The starting design is an antibody Fv modelled against a glycan binding protein Y3-like domain-containing protein from Exidia glandulosa HHB12029.

Target: MRVLLISCVITLGLFVRGTRAGCFGGNGQVLDCSAHIDPFCTTQTTAFAAGDTLHACYGQEGHRCDLMTQNLGTANTSKFNDCVTAMNLMQIQCNGMGGTFQVGNFLYTYDPNSPTCALLD

Starting design: VH: EVQLQQSGPELVKPGASVKISCKASGYSLTDSRINWMKQSPEKSLEWIGEIIPATGGTTDNQKFKAKATLTVDKSSSTAYMQLKSLTSEDSAVYYCARNSLFYWGQGTSVTVSS VL: DIVLTQSPASLAVSLGQRATISCRASESVTKDDLSFLQWYQQKPGQPPKVLIYAGSFLQSGVPARFSGSGSGTDFSLNIHPVEEDDIAMYFCQQSYDDRTTFGGGTKLEIK

Predicted starting complex, target first:
Amino acid sequence: MRVLLISCVITLGLFVRGTRAGCFGGNGQVLDCSAHIDPFCTTQTTAFAAGDTLHACYGQEGHRCDLMTQNLGTANTSKFNDCVTAMNLMQIQCNGMGGTFQVGNFLYTYDPNSPTCALLD
Amino acid sequence: EVQLQQSGPELVKPGASVKISCKASGYSLTDSRINWMKQSPEKSLEWIGEIIPATGGTTDNQKFKAKATLTVDKSSSTAYMQLKSLTSEDSAVYYCARNSLFYWGQGTSVTVSS
Amino acid sequence: DIVLTQSPASLAVSLGQRATISCRASESVTKDDLSFLQWYQQKPGQPPKVLIYAGSFLQSGVPARFSGSGSGTDFSLNIHPVEEDDIAMYFCQQSYDDRTTFGGGTKLEIK
């Protein structure tokens, strides 16, 4: 008995190879947000309840940097070294387009965006 | 343009104290954690401790807890490390660094001699 | 504390050849495919300079002849081809926990 498998291949124009960071596709803003990594990770001094998200917006060059930490587990503290290492990895590996990376139960987001943080001005 | 500028070389006698400064420029000092390292001749780098300038909180290597005191002056954007009761074993180059050790000061040489 | 053991302590390599430096951690410094291990170069009279971030990622402005590999407890820094500008001390450093530690260092010389 022969089983015929028909595979539908969907090709994304900006398919990113690699598994270490979940890089955003080609719709993202290309921007170097690395200057904001240390400020963002340094401000995480209190424990996150389950599901808590910390979001910071940094205006830059008519654009913005959205950095986020989300607790996907039970109440816990985001470790500074986890935050900076994940964020710097996304900067390096995602070619300025940003991404997400999970370390333990924390999801870190490094997201260059447009337009600027107008709601914060 | 981020810079950490350390104070100059120190030549001191045994039993004295020295205070090394680390002045931050090109960013707000309270946006980082400052780490201090010792590098003695023929030895690897040793981590002394970390200070969080925003809170003044420290984490110290137990080996250096009685030797080194870490402080911050927010108004001058300067971190300090005081070394007390100096001996020849304290002769080394001392570094401050930030951002997961990506940005280092130029180092401060301390020589303890009689 | 996590102990990092570098080998060799000293290495002499001919120009154009390959230099390989090992760093072994006393316990894993990798979690969720993220390695908390950096490589630094230190030239005489200068502070250390980061070369490789997170085990294998080349820092901006560092020549591509530097590369890092490994995970868990075993890591390597590779320099190929070795150039005269590479005469320096090389250190590994772990940031896995909040008590960072360094390897003992490897002196690279040209023979």

Structures and binding outcomes here are predictions drawn from modelled interfaces, not measurements. Binder residues carry H: or L: for the heavy or light chain, target residues have no prefix, and numbering is sequential along each chain.

The Fv sits across two helical stretches. The heavy chain meets Asp38, Pro39 and Phe80, with H:Arg98 salt-bridged to Asp38. The light chain follows the helix from Asn81 to Gln93 and reaches the strand at Phe101, with L:Lys31 salt-bridged to Asp82. This is the first baseline.

## Design 1

The replacements are H:D31E, H:R33P, H:N99I and L:L34F. The original residues rest on Pro39, Phe80, Asp38 and the Thr85/Phe101 pair, respectively. With these changes, the binder is predicted to grip far more loosely than the baseline. No reliable placement emerges. Proline may distort CDR-H1, but any of the four could be responsible.

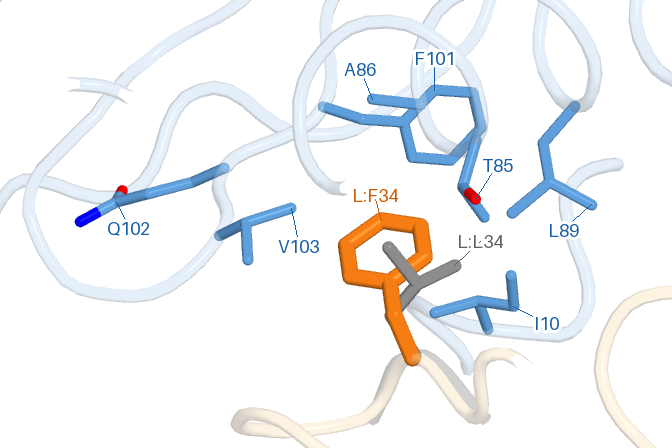
L:L34F near Thr85 and Phe101, with the old side chain gray, the new one orange and target residues blue. Dashes in these pictures mark polar contacts in a single prediction; the text goes by what most predictions agree on, which may be fewer bonds.

## Design 2

H:F102R replaces a CDR-H3 phenylalanine that only grazes Asn88. The binder bearing it is predicted to outperform the baseline. Arginine hydrogen-bonds to Asn88 and Gln91, and its long reach and hydrogen-bond donors probably suit these amides better than a nonpolar ring. H:Arg33 and H:Ile52 gain contact with Thr42, although H:Arg98 loses its salt bridge. This becomes the baseline.

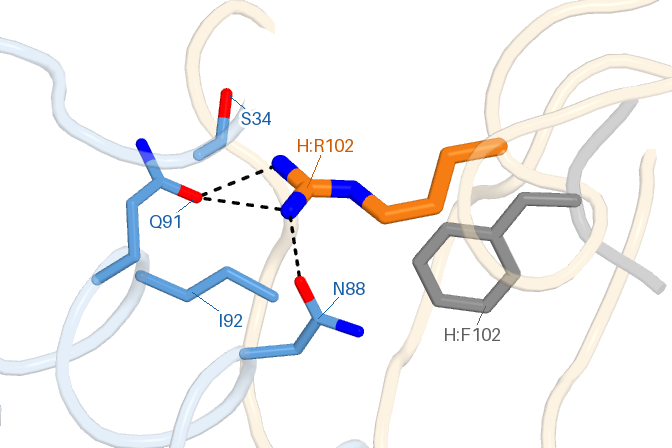
H:F102R with Ser34, Asn88, Gln91 and Ile92.

## Design 3

This design combines H:D31S, L:D33G, L:F36Y and L:Y96F. H:Asp31 brushes Ala35, Asp38 and Pro39, L:Asp33 has no lasting contact, L:Phe36 lies against Asp82 and Thr85, and L:Tyr96 grazes Asn81. The modelled interface is likely about equal to the baseline's. L:Tyr36 adds a hydrogen bond to Asp82 and L:Phe96 a backbone bond to Asn81, without net benefit. The baseline stays.

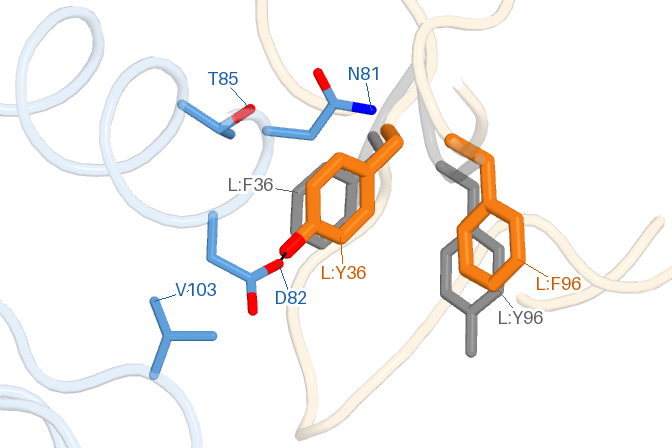
L:F36Y and L:Y96F with Asn81, Asp82 and Thr85.

## Design 4

Next come H:D31I, H:N99T, L:L58Q and L:D97L. H:Asp31 and H:Asn99 lightly touch the helix around Asp38, L:Leu58 skims Ile92, and L:Asp97 bonds to Asn81 through its backbone. The predicted grip is looser than the baseline's. The Asn81 bond survives and H:Thr99 adds a backbone bond to Asp38, so the contacts do not explain the decline. None is kept.

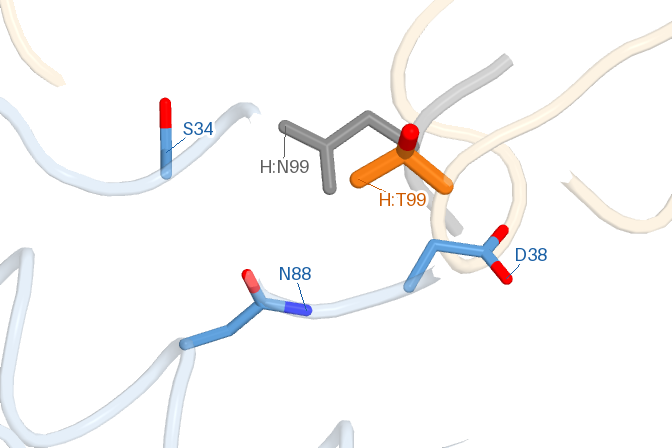
H:N99T with Ser34, Asp38 and Asn88.

## Design 5

The replacements are H:Y27H, H:D31P, H:R33H and L:A54R. H:Tyr27 makes no consistent contact, H:Asp31 brushes the Asp38 helix, H:Arg33 engages Thr42 and Phe80, and L:Ala54 grazes Leu89. This binder is predicted to underperform the baseline by a wide margin. It has no dependable pose and is dropped. A disturbed CDR-H1 or a bulky charge beside Leu89 could be the cause.

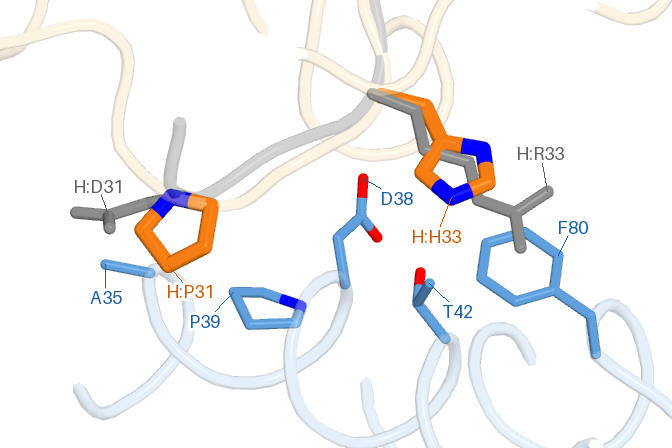
H:R33H and H:D31P laid onto the earlier design's pose, near Pro39, Thr42 and Phe80.

## Design 6

L:D32W replaces an aspartate bonded to the Gly104 backbone, and L:D98T one that skims Asn81. The computed interface is likely on a par with the baseline's. Tryptophan lies against Val103 and Gly104, perhaps making up for the lost hydrogen bond, while L:Asp97 loses its bond to Asn81. The baseline is unchanged.

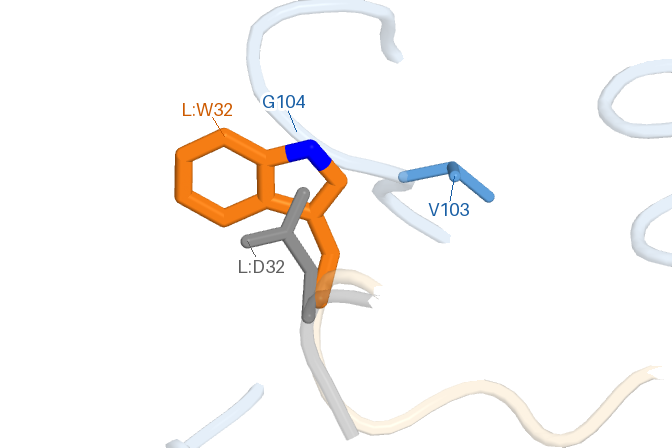
L:D32W with Val103 and Gly104, the old binder laid onto the new pose.

## Design 7

H:R33Y changes the arginine that bonds to Thr42 and rests on Phe80, and L:F57Y the ring against Leu89 and Gln93. Once both are made, the binder is expected to hold more loosely than the baseline. Each tyrosine keeps its neighbours and the H:Arg98 salt bridge returns, but Thr42 loses its hydrogen bond and its contact with H:Ile52. Those losses, or a hydroxyl near nonpolar Leu89, may be the cost. Neither is kept.

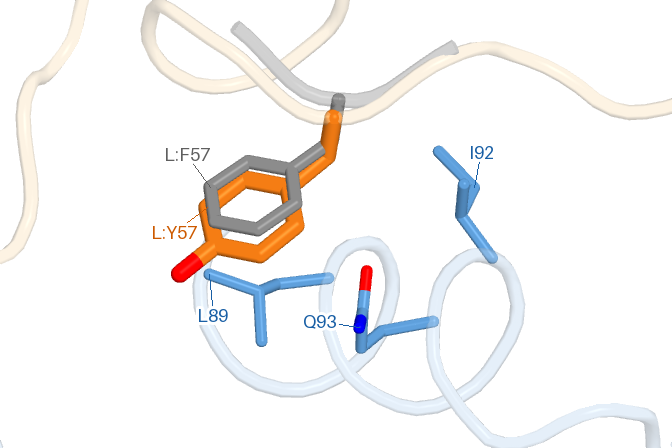
L:F57Y with Leu89, Ile92 and Gln93.

## Design 8

Here H:N99S accompanies L:D32G. H:Asn99 brushes Ser34 and Asp38, and L:Asp32 bonds to Gly104. The pair is predicted to underperform the baseline. Serine hydrogen-bonds to Asp38, but glycine leaves Gly104 behind, and H:Arg33 and H:Ile52 lose their hold on Thr42. The losses plausibly outweigh the new bond, and the baseline stands.

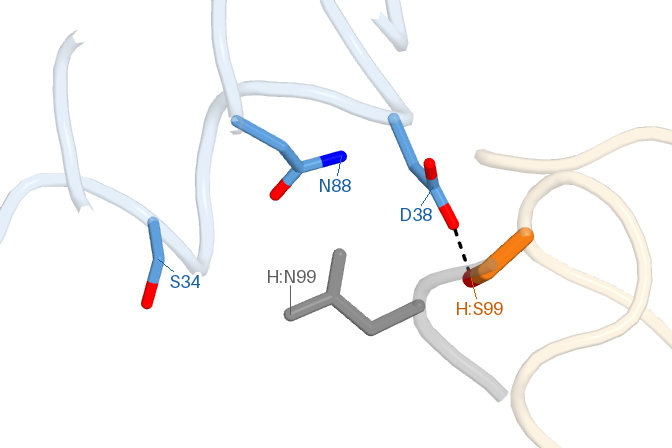
H:N99S with Ser34, Asp38 and Asn88.

## Design 9

H:D31Y alters a light contact with the Asp38 helix, and L:L34N a leucine nestled against Thr85 and Phe101. The modelled interface is likely worse than the baseline's. Tyrosine settles on Pro39, while asparagine keeps Phe101 but loses Thr85. A polar amide may fit this largely nonpolar patch poorly. Both are set aside.

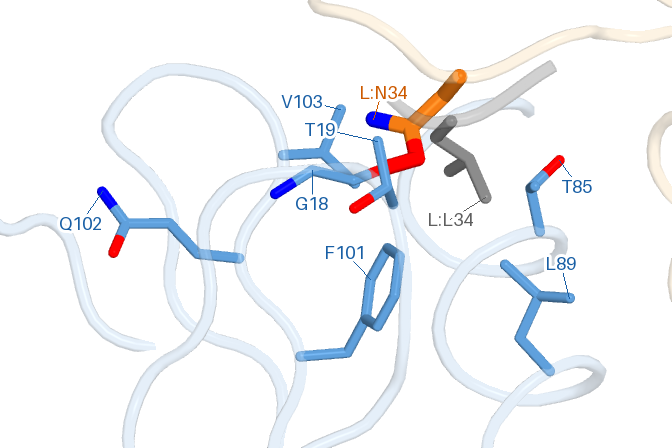
L:L34N with Thr85, Leu89, Phe101 and Val103.

## Design 10

H:D31N changes the aspartate near Asp38 and Pro39, and L:S95T a serine whose backbone bonds to Asn81. The binder is now predicted to grip more tightly than the baseline. Threonine keeps the bond, asparagine grazes Pro39, and H:Ser32 comes to rest on that proline. Removing a negative charge near Asp38 might help, but other neutral residues at H:31 came with no gain, so the cause is uncertain. Both carry forward.

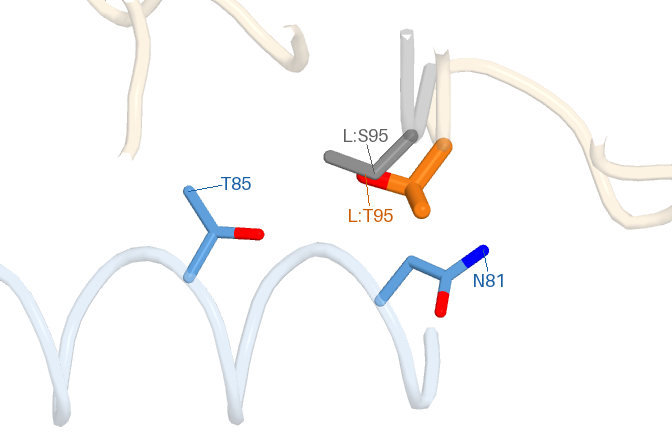
L:S95T with Asn81 and Thr85.

## Design 11

H:N99P is paired with L:F36Y. The asparagine skims Ser34, Ala35 and Asp38, and the phenylalanine lies on Asp82 and Thr85. This binder is expected to underperform the baseline. Proline presses against Asp38 and Phe80, tyrosine bonds to Asp82, and the H:Arg98 salt bridge returns. However, H:Ser32 loses Asp38 and Pro39, and H:Arg33 its backbone bond to Asp38, possibly cancelling those gains. The baseline remains.

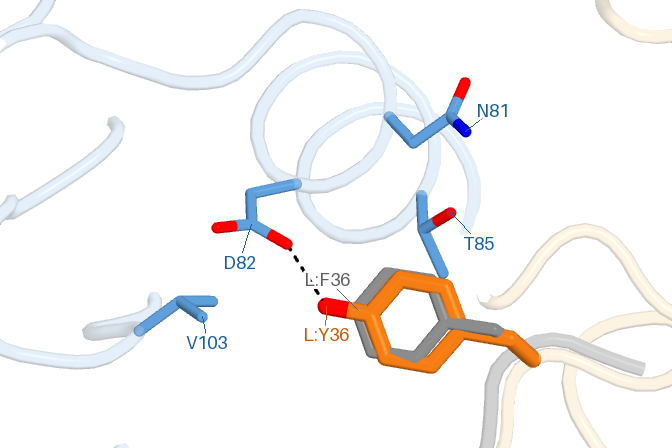
L:F36Y with Asn81, Asp82, Thr85 and Val103.

## Design 12

H:N99P and L:F36Y return, joined by H:Y103W and L:Q59F. H:Tyr103 has no stable contact, and L:Gln59 only brushes Ile92. The computed interface is likely better than the baseline's. Tryptophan covers Ser34 and Ala35, phenylalanine sits on Ile92, and H:Ser32 bonds to Asp38. Comparison with design 11 credits the two added replacements jointly, probably because they bury more surface at the interface edges. All four enter the baseline.

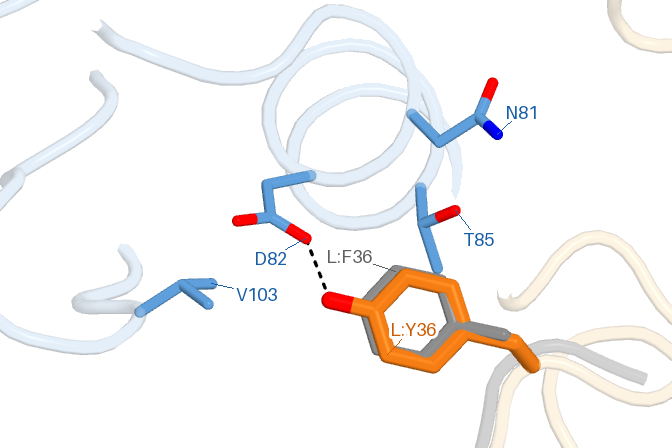
L:F36Y in this combination, beside Asn81, Asp82 and Thr85.

## Design 13

The replacements are H:P99S, H:R102E, L:D32E and L:L34I. H:Pro99 contacts Asp38 and Phe80, H:Arg102 bonds to Asn88 and Gln91, L:Asp32 bonds to Gly104, and L:Leu34 touches Thr85, Leu89 and Phe101. The predicted grip is far looser than the baseline's. H:Glu102 loses both bonds and isoleucine shifts from the helix toward Val103. These losses likely outweigh a salt bridge from L:Glu32 to Arg20 and a backbone bond from H:Ser99 to Asp38. None is retained.

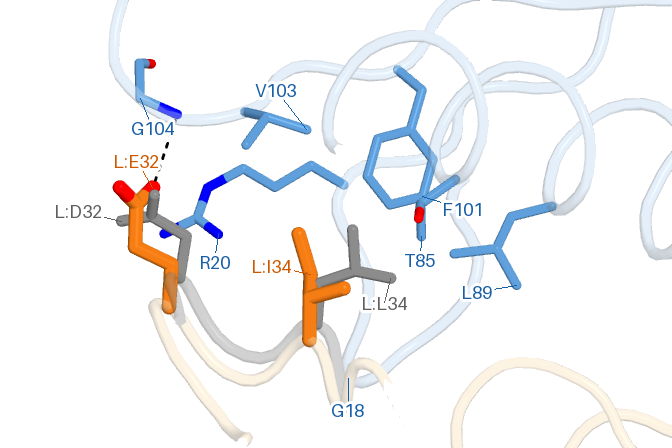
L:L34I and L:D32E with Arg20, Phe101, Val103 and Gly104.

## Design 14

H:L101A shortens a leucine with no persistent contact. L:Y53W enlarges a framework tyrosine that lies on Thr85, Asn88 and Ile92 and bonds to Asn88. The binder bearing both is predicted to outperform the baseline. Tryptophan extends over Val84 and Leu89 and bonds to the Thr85 backbone instead, while H:Ser100 gains a backbone bond to Asp38. The broader ring probably fits this helix face well, though alanine, still without contact, may help indirectly. Both are adopted.

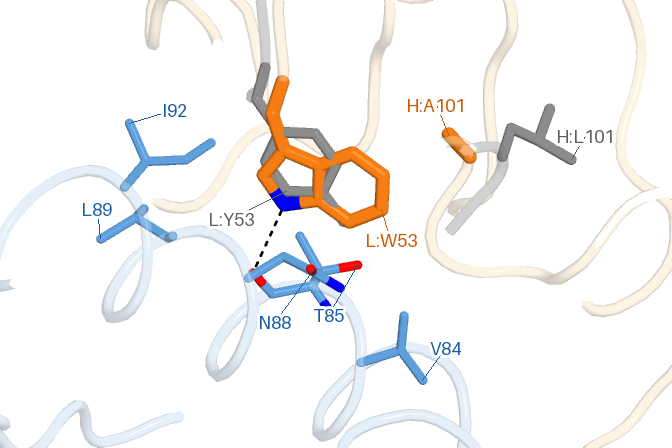
L:Y53W and H:L101A with Val84, Thr85, Asn88, Leu89 and Ile92.

## Design 15

This design makes H:S32P, H:S100I, L:L34I and L:Y36M. H:Ser32 rests on Pro39, H:Ser100 bonds to Asp38 and Asn88, L:Leu34 contacts Thr85, Ala86 and Phe101, and L:Tyr36 bonds to Asp82. The modelled interface is likely far worse than the baseline's. Proline loses contact, and although both isoleucines and the methionine touch the target, the bonds from H:100 and L:36 vanish. Leaving polar target groups without these partners is a plausible cause. The baseline holds.

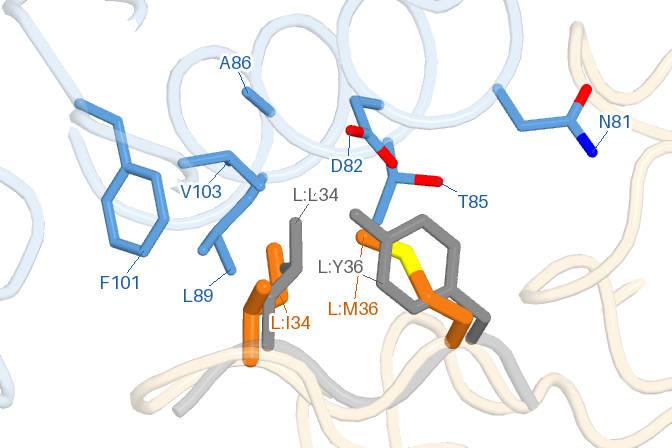
L:L34I and L:Y36M with Asp82, Thr85, Leu89 and Phe101.

## What the target wants

Design 14 is the best overall, with a confidently modelled interface and far better predicted binding than the start. It carries H:D31N, H:N99P, H:L101A, H:F102R, H:Y103W, L:F36Y, L:Y53W, L:Q59F and L:S95T.

Final design: VH: EVQLQQSGPELVKPGASVKISCKASGYSLTNSRINWMKQSPEKSLEWIGEIIPATGGTTDNQKFKAKATLTVDKSSSTAYMQLKSLTSEDSAVYYCARPSARWWGQGTSVTVSS VL: DIVLTQSPASLAVSLGQRATISCRASESVTKDDLSYLQWYQQKPGQPPKVLIWAGSFLFSGVPARFSGSGSGTDFSLNIHPVEEDDIAMYFCQQTYDDRTTFGGGTKLEIK

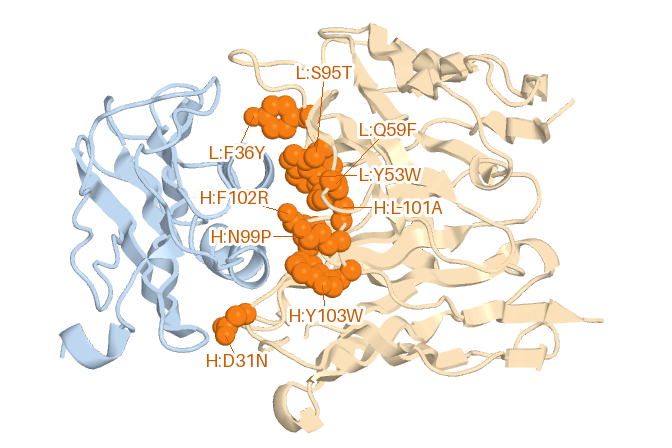
The final complex, target pale blue and binder pale orange, with side chains that differ from the start as orange spheres.

The predictions favor polar partners for the target's acids and amides. Arginine at H:102, the only replacement tested alone, reaches Asn88 and Gln91. H:Arg98 and H:Ser100 serve Asp38, L:Lys31 and L:Tyr36 serve Asp82, and the backbones of L:95 and L:97 meet Asn81.

Around these, the models favor aromatic cover: L:Trp53, L:Phe57 and L:Phe59 along the Val84, Leu89 and Ile92 face, and H:Trp103 over Ser34 and Ala35. Leucine at L:34 spans Thr85 and Phe101, while H:Arg33 and H:Pro99 rest on Phe80.

The predictions argue against proline in CDR-H1, replacing H:Arg33 or L:Leu34, an acid at H:102 and a nonpolar side chain at H:100, although each was tried only alongside other changes. An added hydrogen bond is no guarantee of a predicted gain, especially when neighbouring contacts are lost.